Engineer: An arginine on a helix of our target, a B12-binding domain-containing protein from Actinomycetes, meets the starting nanobody through packing, a hydrogen bond and a salt bridge.

The target is: MTPEEILRGLYDETLVGNGPRVLELTHEALGQGMEPQTLLFDALIPSLEEVGARFERGDFFVPEMLVAGRAMAGAMEVLRPLLADTGVETVGTFLMGTVKGDVHDIGKNLVNIML

The starting nanobody is: QVQLQESGGGLVQAGGSLRLSCAASGSIFSISSTGWYRQAPGKEREFVAGIIVVDRTKYADSVKGRFTISRDNAKNTVYLQMNSLKPEDTAVYYCAVLSGGGGLRRLRNPSNLDYWGQGTQVTVSS

Structure prediction before any mutation:
């Protein structure tokens, strides 16, 4: 798979809560040398931000948010140790800034629960 | 070795529209975050609009509802559709890419970008 296909797959499959597929794509991305922060910031976080937006406009409800959150949590089990090798505090600070800039309390709380 | 070339600038009356294009010499837009920036005389370069690989977008408050960023990976081109133009939109417009990811937030700071185009002049007359 190309990096573009992997990023789009991570975004789409997280949004619908397909945890097994999200994990497969995470491993394939890392196996071909993609940066863990690229997967996080260019696919996984944008996917949860879209979940939050759909919830706010009434298109998603709590079940959709929970399955998307579980899918991302599976990916984070793999990614978190790799991100820690590059500076855990820096990653945490960056995530908080990103969530505050795009989504109010709902999106921030969802990302924080997953991290 | 990646070259970005903006086009579609020009002179337009207030209320008019222009469509800017950013063409790349290589296949870069499908794997990079891309932004449009502008610089008016005597001012610093500022963020206008950005798009990431998964097609999420962000706009400066001054252009929301008037400008639309889009991407055509088959043509290796990023666009900025500018509607309802105002004299304060007069500037040189640049496209730029950020390789290696970093999301929409990193696009907002021009110092984070890796490759820049040469710029295209947009002049909006009153």
């Amino acid at each position: 798979m190309t990096p573009e296909e992997i990023l789009r797959g991570l975004y789409d499959e997280t949004l619908v809560g397909n945890g097994p597929r999200v994990l497969e794509l995470t491993h394939e991305a890392l196996g071909q040398g993609m940066e863990p922060q690229t997967l996080l910031f260019d696919a996984l976080i944008p996917s949860l931000e879209e979940v939050g937006a759909r919830f706010e406009r009434g298109d998603f409800f709590v079940p959709e948010m929970l399955v998307a959150g579980r899918a991302m949590a599976g990916a984070m089990e793999v990614l978190r140790p790799l991100l820690a090798d590059t500076g855990v505090e820096t990653v945490g600070t960056f995530l908080m800034g990103t969530v505050k800039g795009d989504v109010h309390d709902i999106g921030k709380n969802l990302v924080n629960i997953m991290l | 070795q990646v070259q970005l070339q903006e086009s579609g600038g020009g002179l337009v009356q207030a209320g008019g529209s222009l469509r800017l294009s950013c063409a790349a010499s290589g296949s870069i837009f499908s794997i990079s975050s891309t932004g449009w920036y502008r610089q008016a005389p005597g001012k610093e370069r500022e963020f206008v609009a950005g798009i990431i690989v998964v097609d999420r977008t962000k706009y400066a408050d001054s252009v929301k509802g008037r400008f639309t960023i889009s991407r055509d990976n088959a043509k290796n081109t990023v666009y900025l559709q500018m509607n309802s133009l105002k004299p304060e939109d007069t500037a040189v417009y640049y496209c730029a890419v950020l390789s290696g990811g970093g999301g929409l937030r990193r696009l907002r700071n021009p110092s984070n970008l890796d490759y820049w185009g040469q710029g295209t002049q947009v002049t909006v007359s009153s």

Analyst: That is target R8, numbering each chain sequentially rather than by an antibody scheme. It pairs with binder D55 in CDR2, while CDR3 reaches target D42. All structures and effects here come from a structural model, so they are plausible predictions that remain unverified.

Engineer: Call the best design so far the reference. What happens in CDR2 with I to K at position 52 and V to W at position 54?

Analyst: The mutant ranks lower. Binder I52 rests against target P46, and V54 against target L7, R8, Y11 and P46. The mutant has no reliable pose. Added charge or bulk could spoil this packing, but neither mutation is isolated.

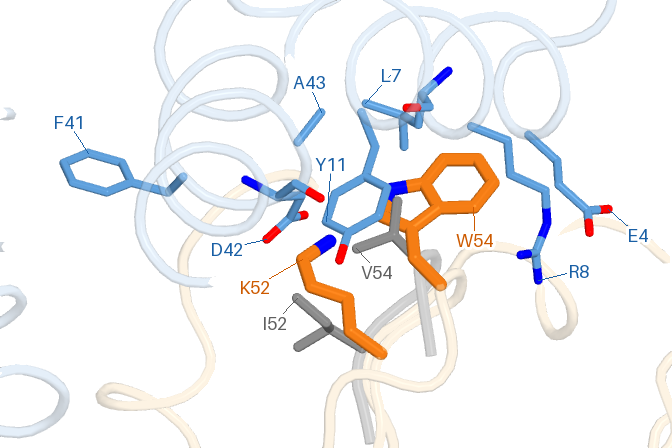
I to K at position 52 and V to W at position 54 on the earlier pose, with old side chains gray, new ones orange and target residues, including L7, R8 and Y11, blue. The close-ups each come from a single predicted structure, whose polar contacts are dashed; the description keeps to bonds found in a majority of the models.

Engineer: And G to A at position 102, in CDR3?

Analyst: Predicted binding is essentially unchanged, so the reference stays. The backbone hydrogen bond to target D42 survives, suggesting room for a methyl group. Elsewhere, binder R56 loses its salt bridge to target E49.

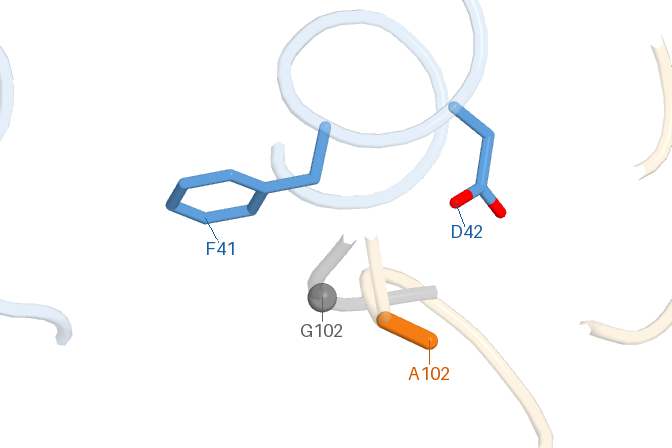
G to A at position 102, beside target F41 and D42.

Engineer: What about I to G at position 31, in CDR1?

Analyst: It ranks about level and is not kept. I31 only grazes target P3 and E4, so glycine, with no lasting contact, probably gives up little. Binder R71, in the framework, also stops sitting near the similarly charged target R8.

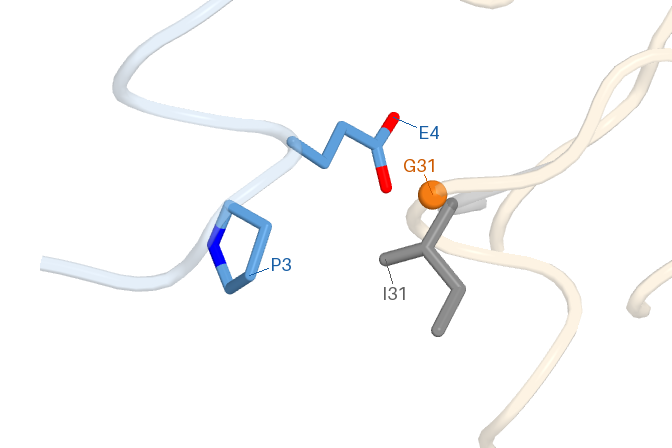
I to G at position 31, near target P3 and E4.

Engineer: Also in CDR1, T to V at position 34?

Analyst: That is predicted to weaken binding. T34 has no stable target contact and the mutant cannot be placed confidently, so contacts do not explain the loss.

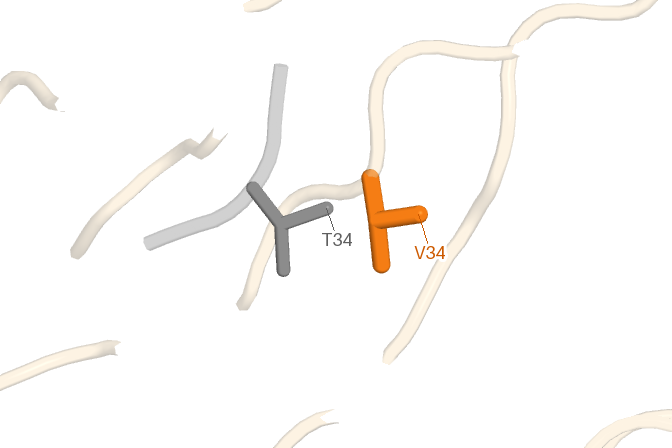
T to V at position 34, with no target residue close enough to draw.

Engineer: How does G to E at position 103, in CDR3, fare?

Analyst: The mutant is expected to be a weaker binder. The G103 backbone hydrogen bonds to target D42, and glutamate might be repelled by that acid, though the new pose is uncertain.

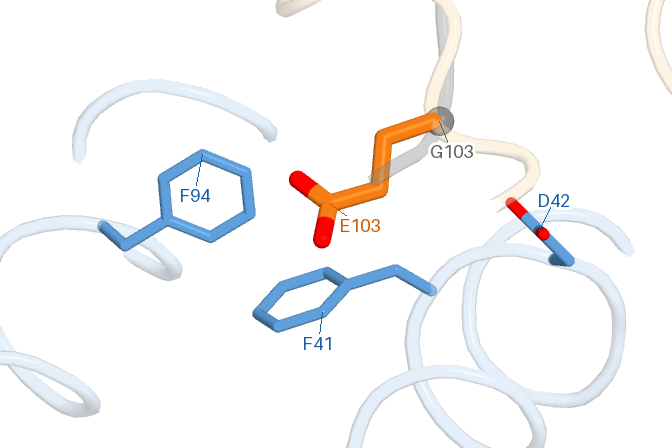
G to E at position 103 on the earlier pose, with target F41, D42 and F94.

Engineer: Further along CDR3, S to D at position 111?

Analyst: It ranks lower. The serine makes no consistent contact with the target, and the mutant has no dependable pose, which leaves the cause open.

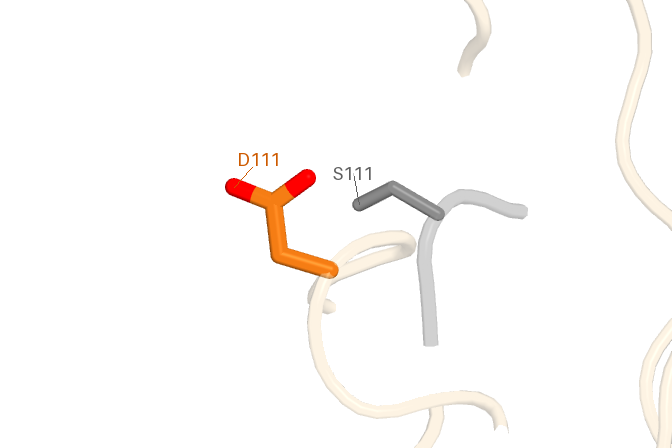
S to D at position 111, with no target residue within drawing range.

Engineer: What does G to R at position 103 do?

Analyst: It is predicted to diminish binding, with no trustworthy pose to show whether the bond to target D42 survives. Since both charges lose here, repulsion alone is an insufficient explanation. The loop more likely needs glycine's small size or backbone freedom.

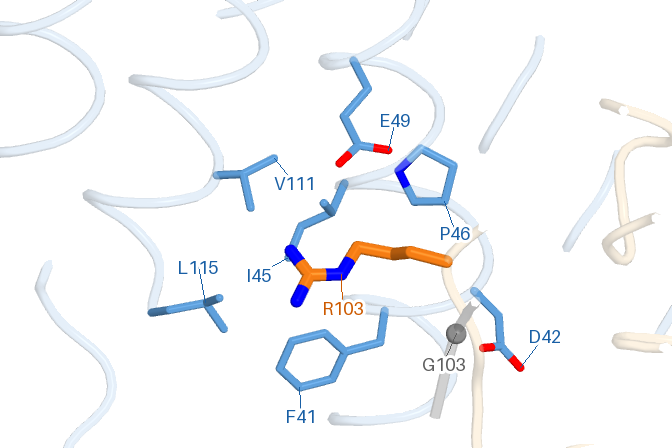
G to R at position 103, with target residues including F41, D42, I45 and P46.

Engineer: And R to H at position 105, in the same loop?

Analyst: The ranking hardly moves, and the starting design remains the reference. R105 lies against target G97 and T98, while histidine keeps only T98, and binder R56 gains packing with target E50. The long, charged side chain seems dispensable at 105.

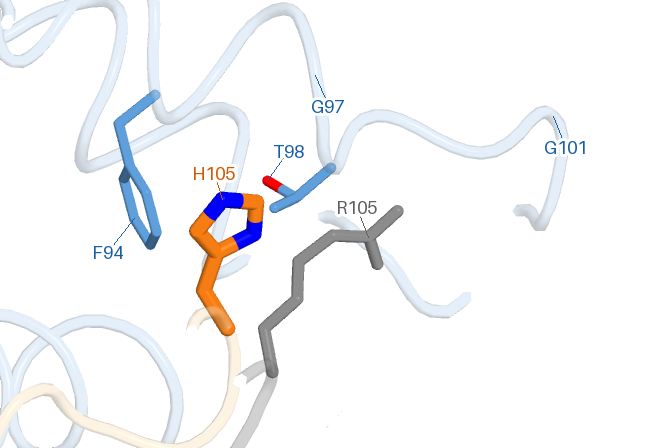
R to H at position 105, near target F94, G97 and T98.

Engineer: In CDR2, what about I to L at position 52 with R to S at position 56?

Analyst: This pair is predicted to boost binding greatly, and the mutant becomes the reference. L52 keeps the packing on target P46. R56 lies against target Y11 and P46 and forms salt bridges with E49 and E50, whereas serine only brushes Y11 and P46. Binder R71 also leaves the vicinity of target R8. Leucine may fit better, or dropping a bulky arginine may let the loop settle, but the credit cannot be divided.

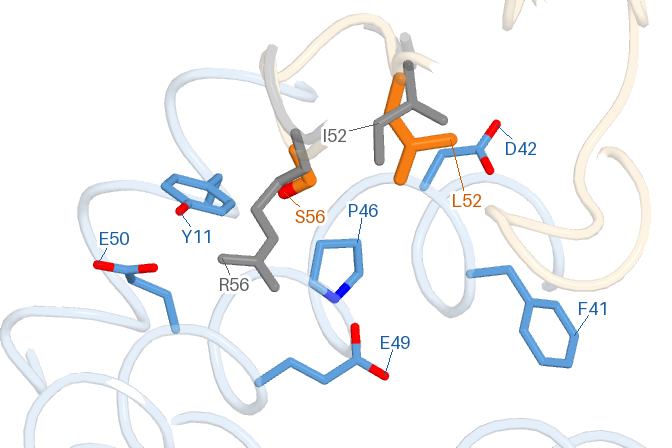
I to L at position 52 and R to S at position 56, with target residues including Y11, P46, E49 and E50.

Engineer: From there, G to E at position 102?

Analyst: It ranks about the same and is not carried forward. In this reference, G102 only skims target F41 and D42. Glutamate packs against target Q37 and bonds to D42 through its backbone. The pose shifts: binder K58 pairs with target E49, binder L104 meets target I45, and binder N73 loses its hydrogen bond to target E4. The extra contacts bring no clear predicted gain.

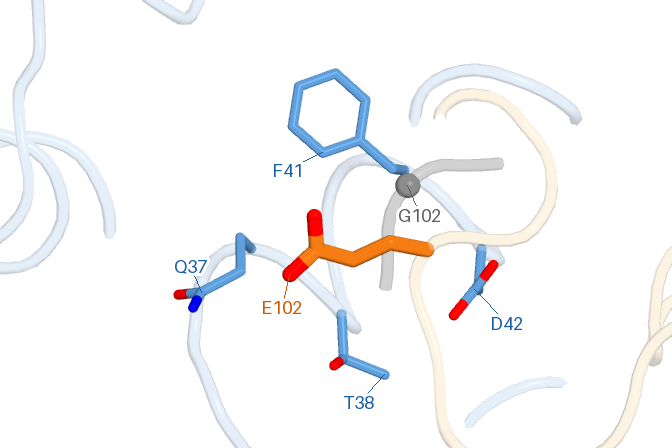
G to E at position 102, beside target Q37, T38, F41 and D42.

Engineer: What if I to G at position 31 comes together with G to A at position 102?

Analyst: The combination is predicted to weaken binding, although each mutation is neutral in the starting design. I31 now packs against target P3, while glycine merely grazes E4. A102 makes the backbone bond to target D42, but binder V53 loses target L7, binder N73 loses target E4, and binder R71 approaches target R8. Perhaps I31 matters more in this reference, though the pair cannot establish that.

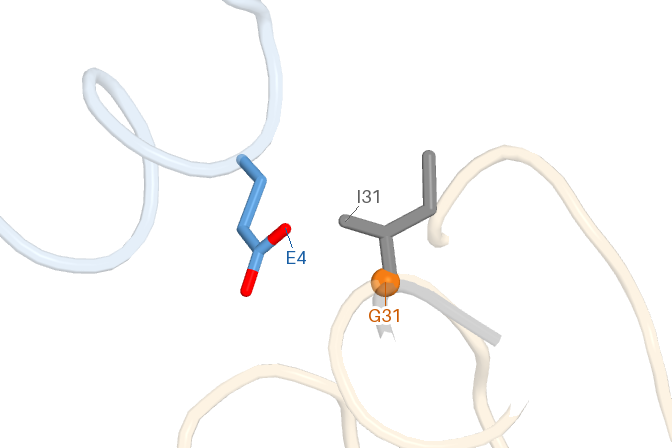
I to G at position 31 near target E4, with the old binder laid onto the new pose.

Engineer: And G to L at position 101, in CDR3?

Analyst: That mutant ranks far lower. G101 lightly touches target Q37, T38 and D42, and with leucine no convincing pose emerges. A large side chain may not fit where the loop passes the target.

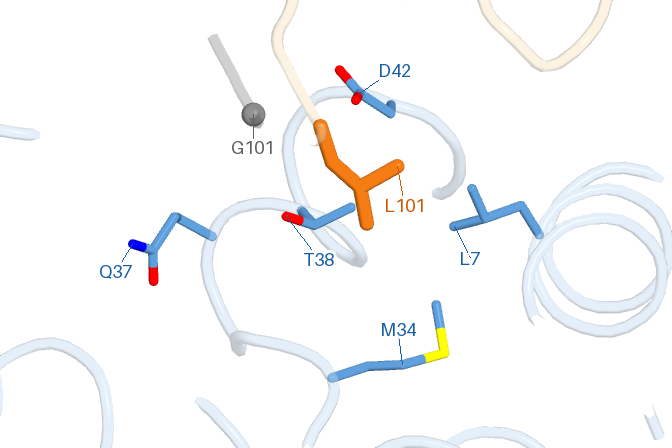
G to L at position 101 on the earlier pose, with target residues including Q37, T38 and D42.

Engineer: How about L to F at position 104, also in CDR3?

Analyst: It is expected to be a much stronger binder and becomes the reference. Neither side chain holds a steady target contact, so the effect may be indirect, perhaps through loop shape. Binder I31 gains packing on target L7, and binder K58 a salt bridge with target E49. The gain comes even though binder R71 nears target R8 and binder N73 loses its bond to target E4.

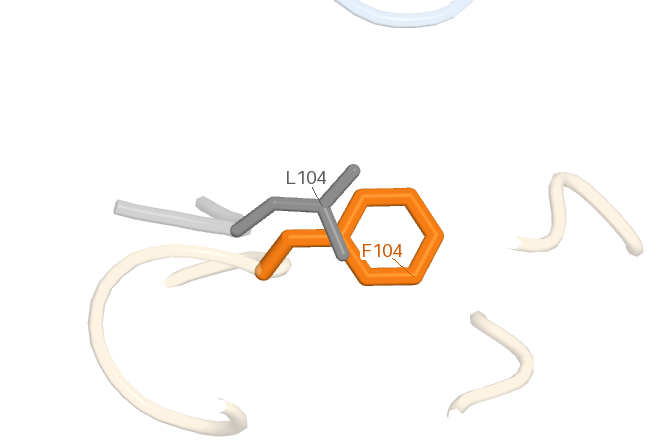
L to F at position 104, with no target residue near enough to show.

Engineer: Back in CDR2, V to Y at position 53?

Analyst: This is predicted to diminish binding sharply. V53 nestles against target E4 and L7, with its backbone hydrogen bonded to R8. The mutant's placement is uncertain, but a tyrosine ring is plausibly too large for that spot.

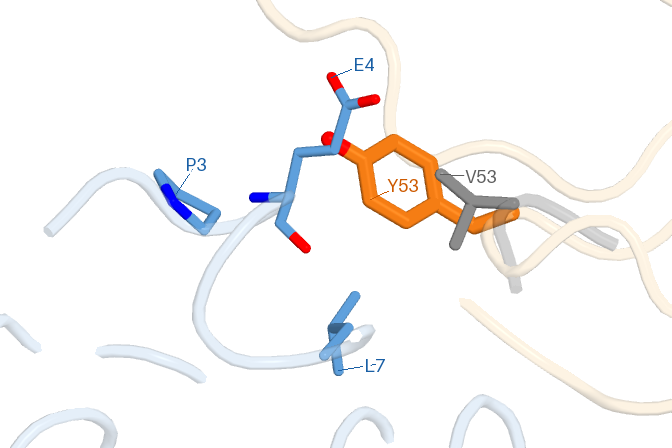
V to Y at position 53, near target P3, E4 and L7.

Engineer: And S to V at position 56?

Analyst: It ranks lower. Serine scarcely touches target P46, while valine packs on target Y11 and binder N73 regains its bond to target E4. Those added contacts do not explain the drop. A small polar residue may simply suit this position better.

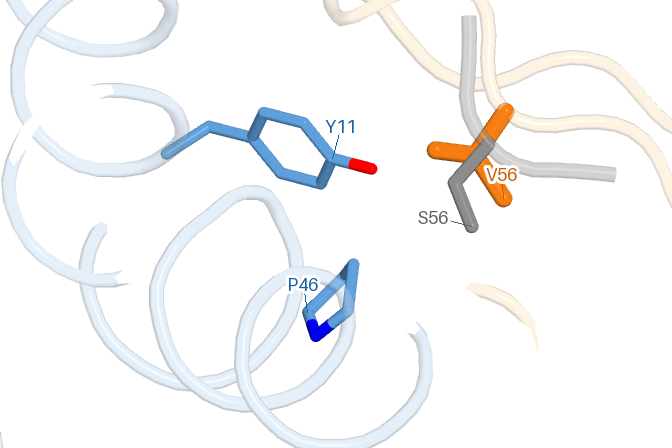
S to V at position 56, beside target Y11 and P46.

Engineer: Which design comes out best overall?

Analyst: The one carrying I to L at position 52, R to S at position 56 and L to F at position 104. It ranks far higher than the start, with a confidently predicted interface.

Its sequence is: QVQLQESGGGLVQAGGSLRLSCAASGSIFSISSTGWYRQAPGKEREFVAGILVVDSTKYADSVKGRFTISRDNAKNTVYLQMNSLKPEDTAVYYCAVLSGGGGFRRLRNPSNLDYWGQGTQVTVSS

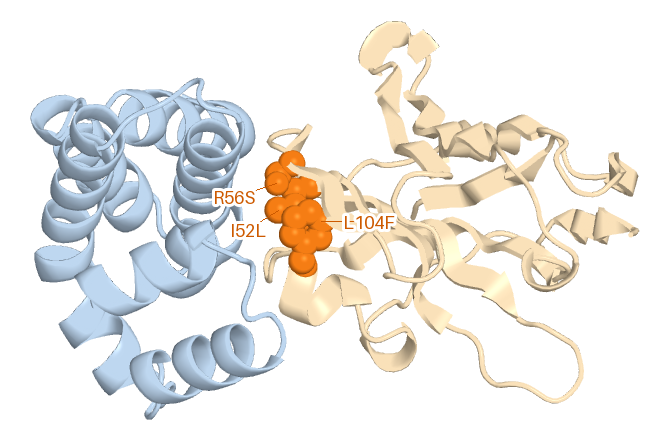
The whole final complex, with the target pale blue, the binder pale orange and side chains that differ from the start as orange spheres.

Engineer: So what does this target want from a binder?

Analyst: The predictions favor aliphatic side chains against its helices: binder I31 on target P3 and L7, L52 on P46, V53 on E4 and L7, and V54 on L7, R8 and Y11. Binder D55 and K58 supply opposite charges to target R8 and E49, and the backbones of binder G102 and G103 hydrogen bond to target D42.

In the binder, they also favor serine at 56, phenylalanine at 104 and glycine at 101 and 103, while 102 is more tolerant. They disfavor bulk at 53 or 101, a long side chain of either charge at 103, and lysine at 52 combined with tryptophan at 54. Positions without steady target contact need care too, since valine at 34 and aspartate at 111 are both predicted to weaken binding.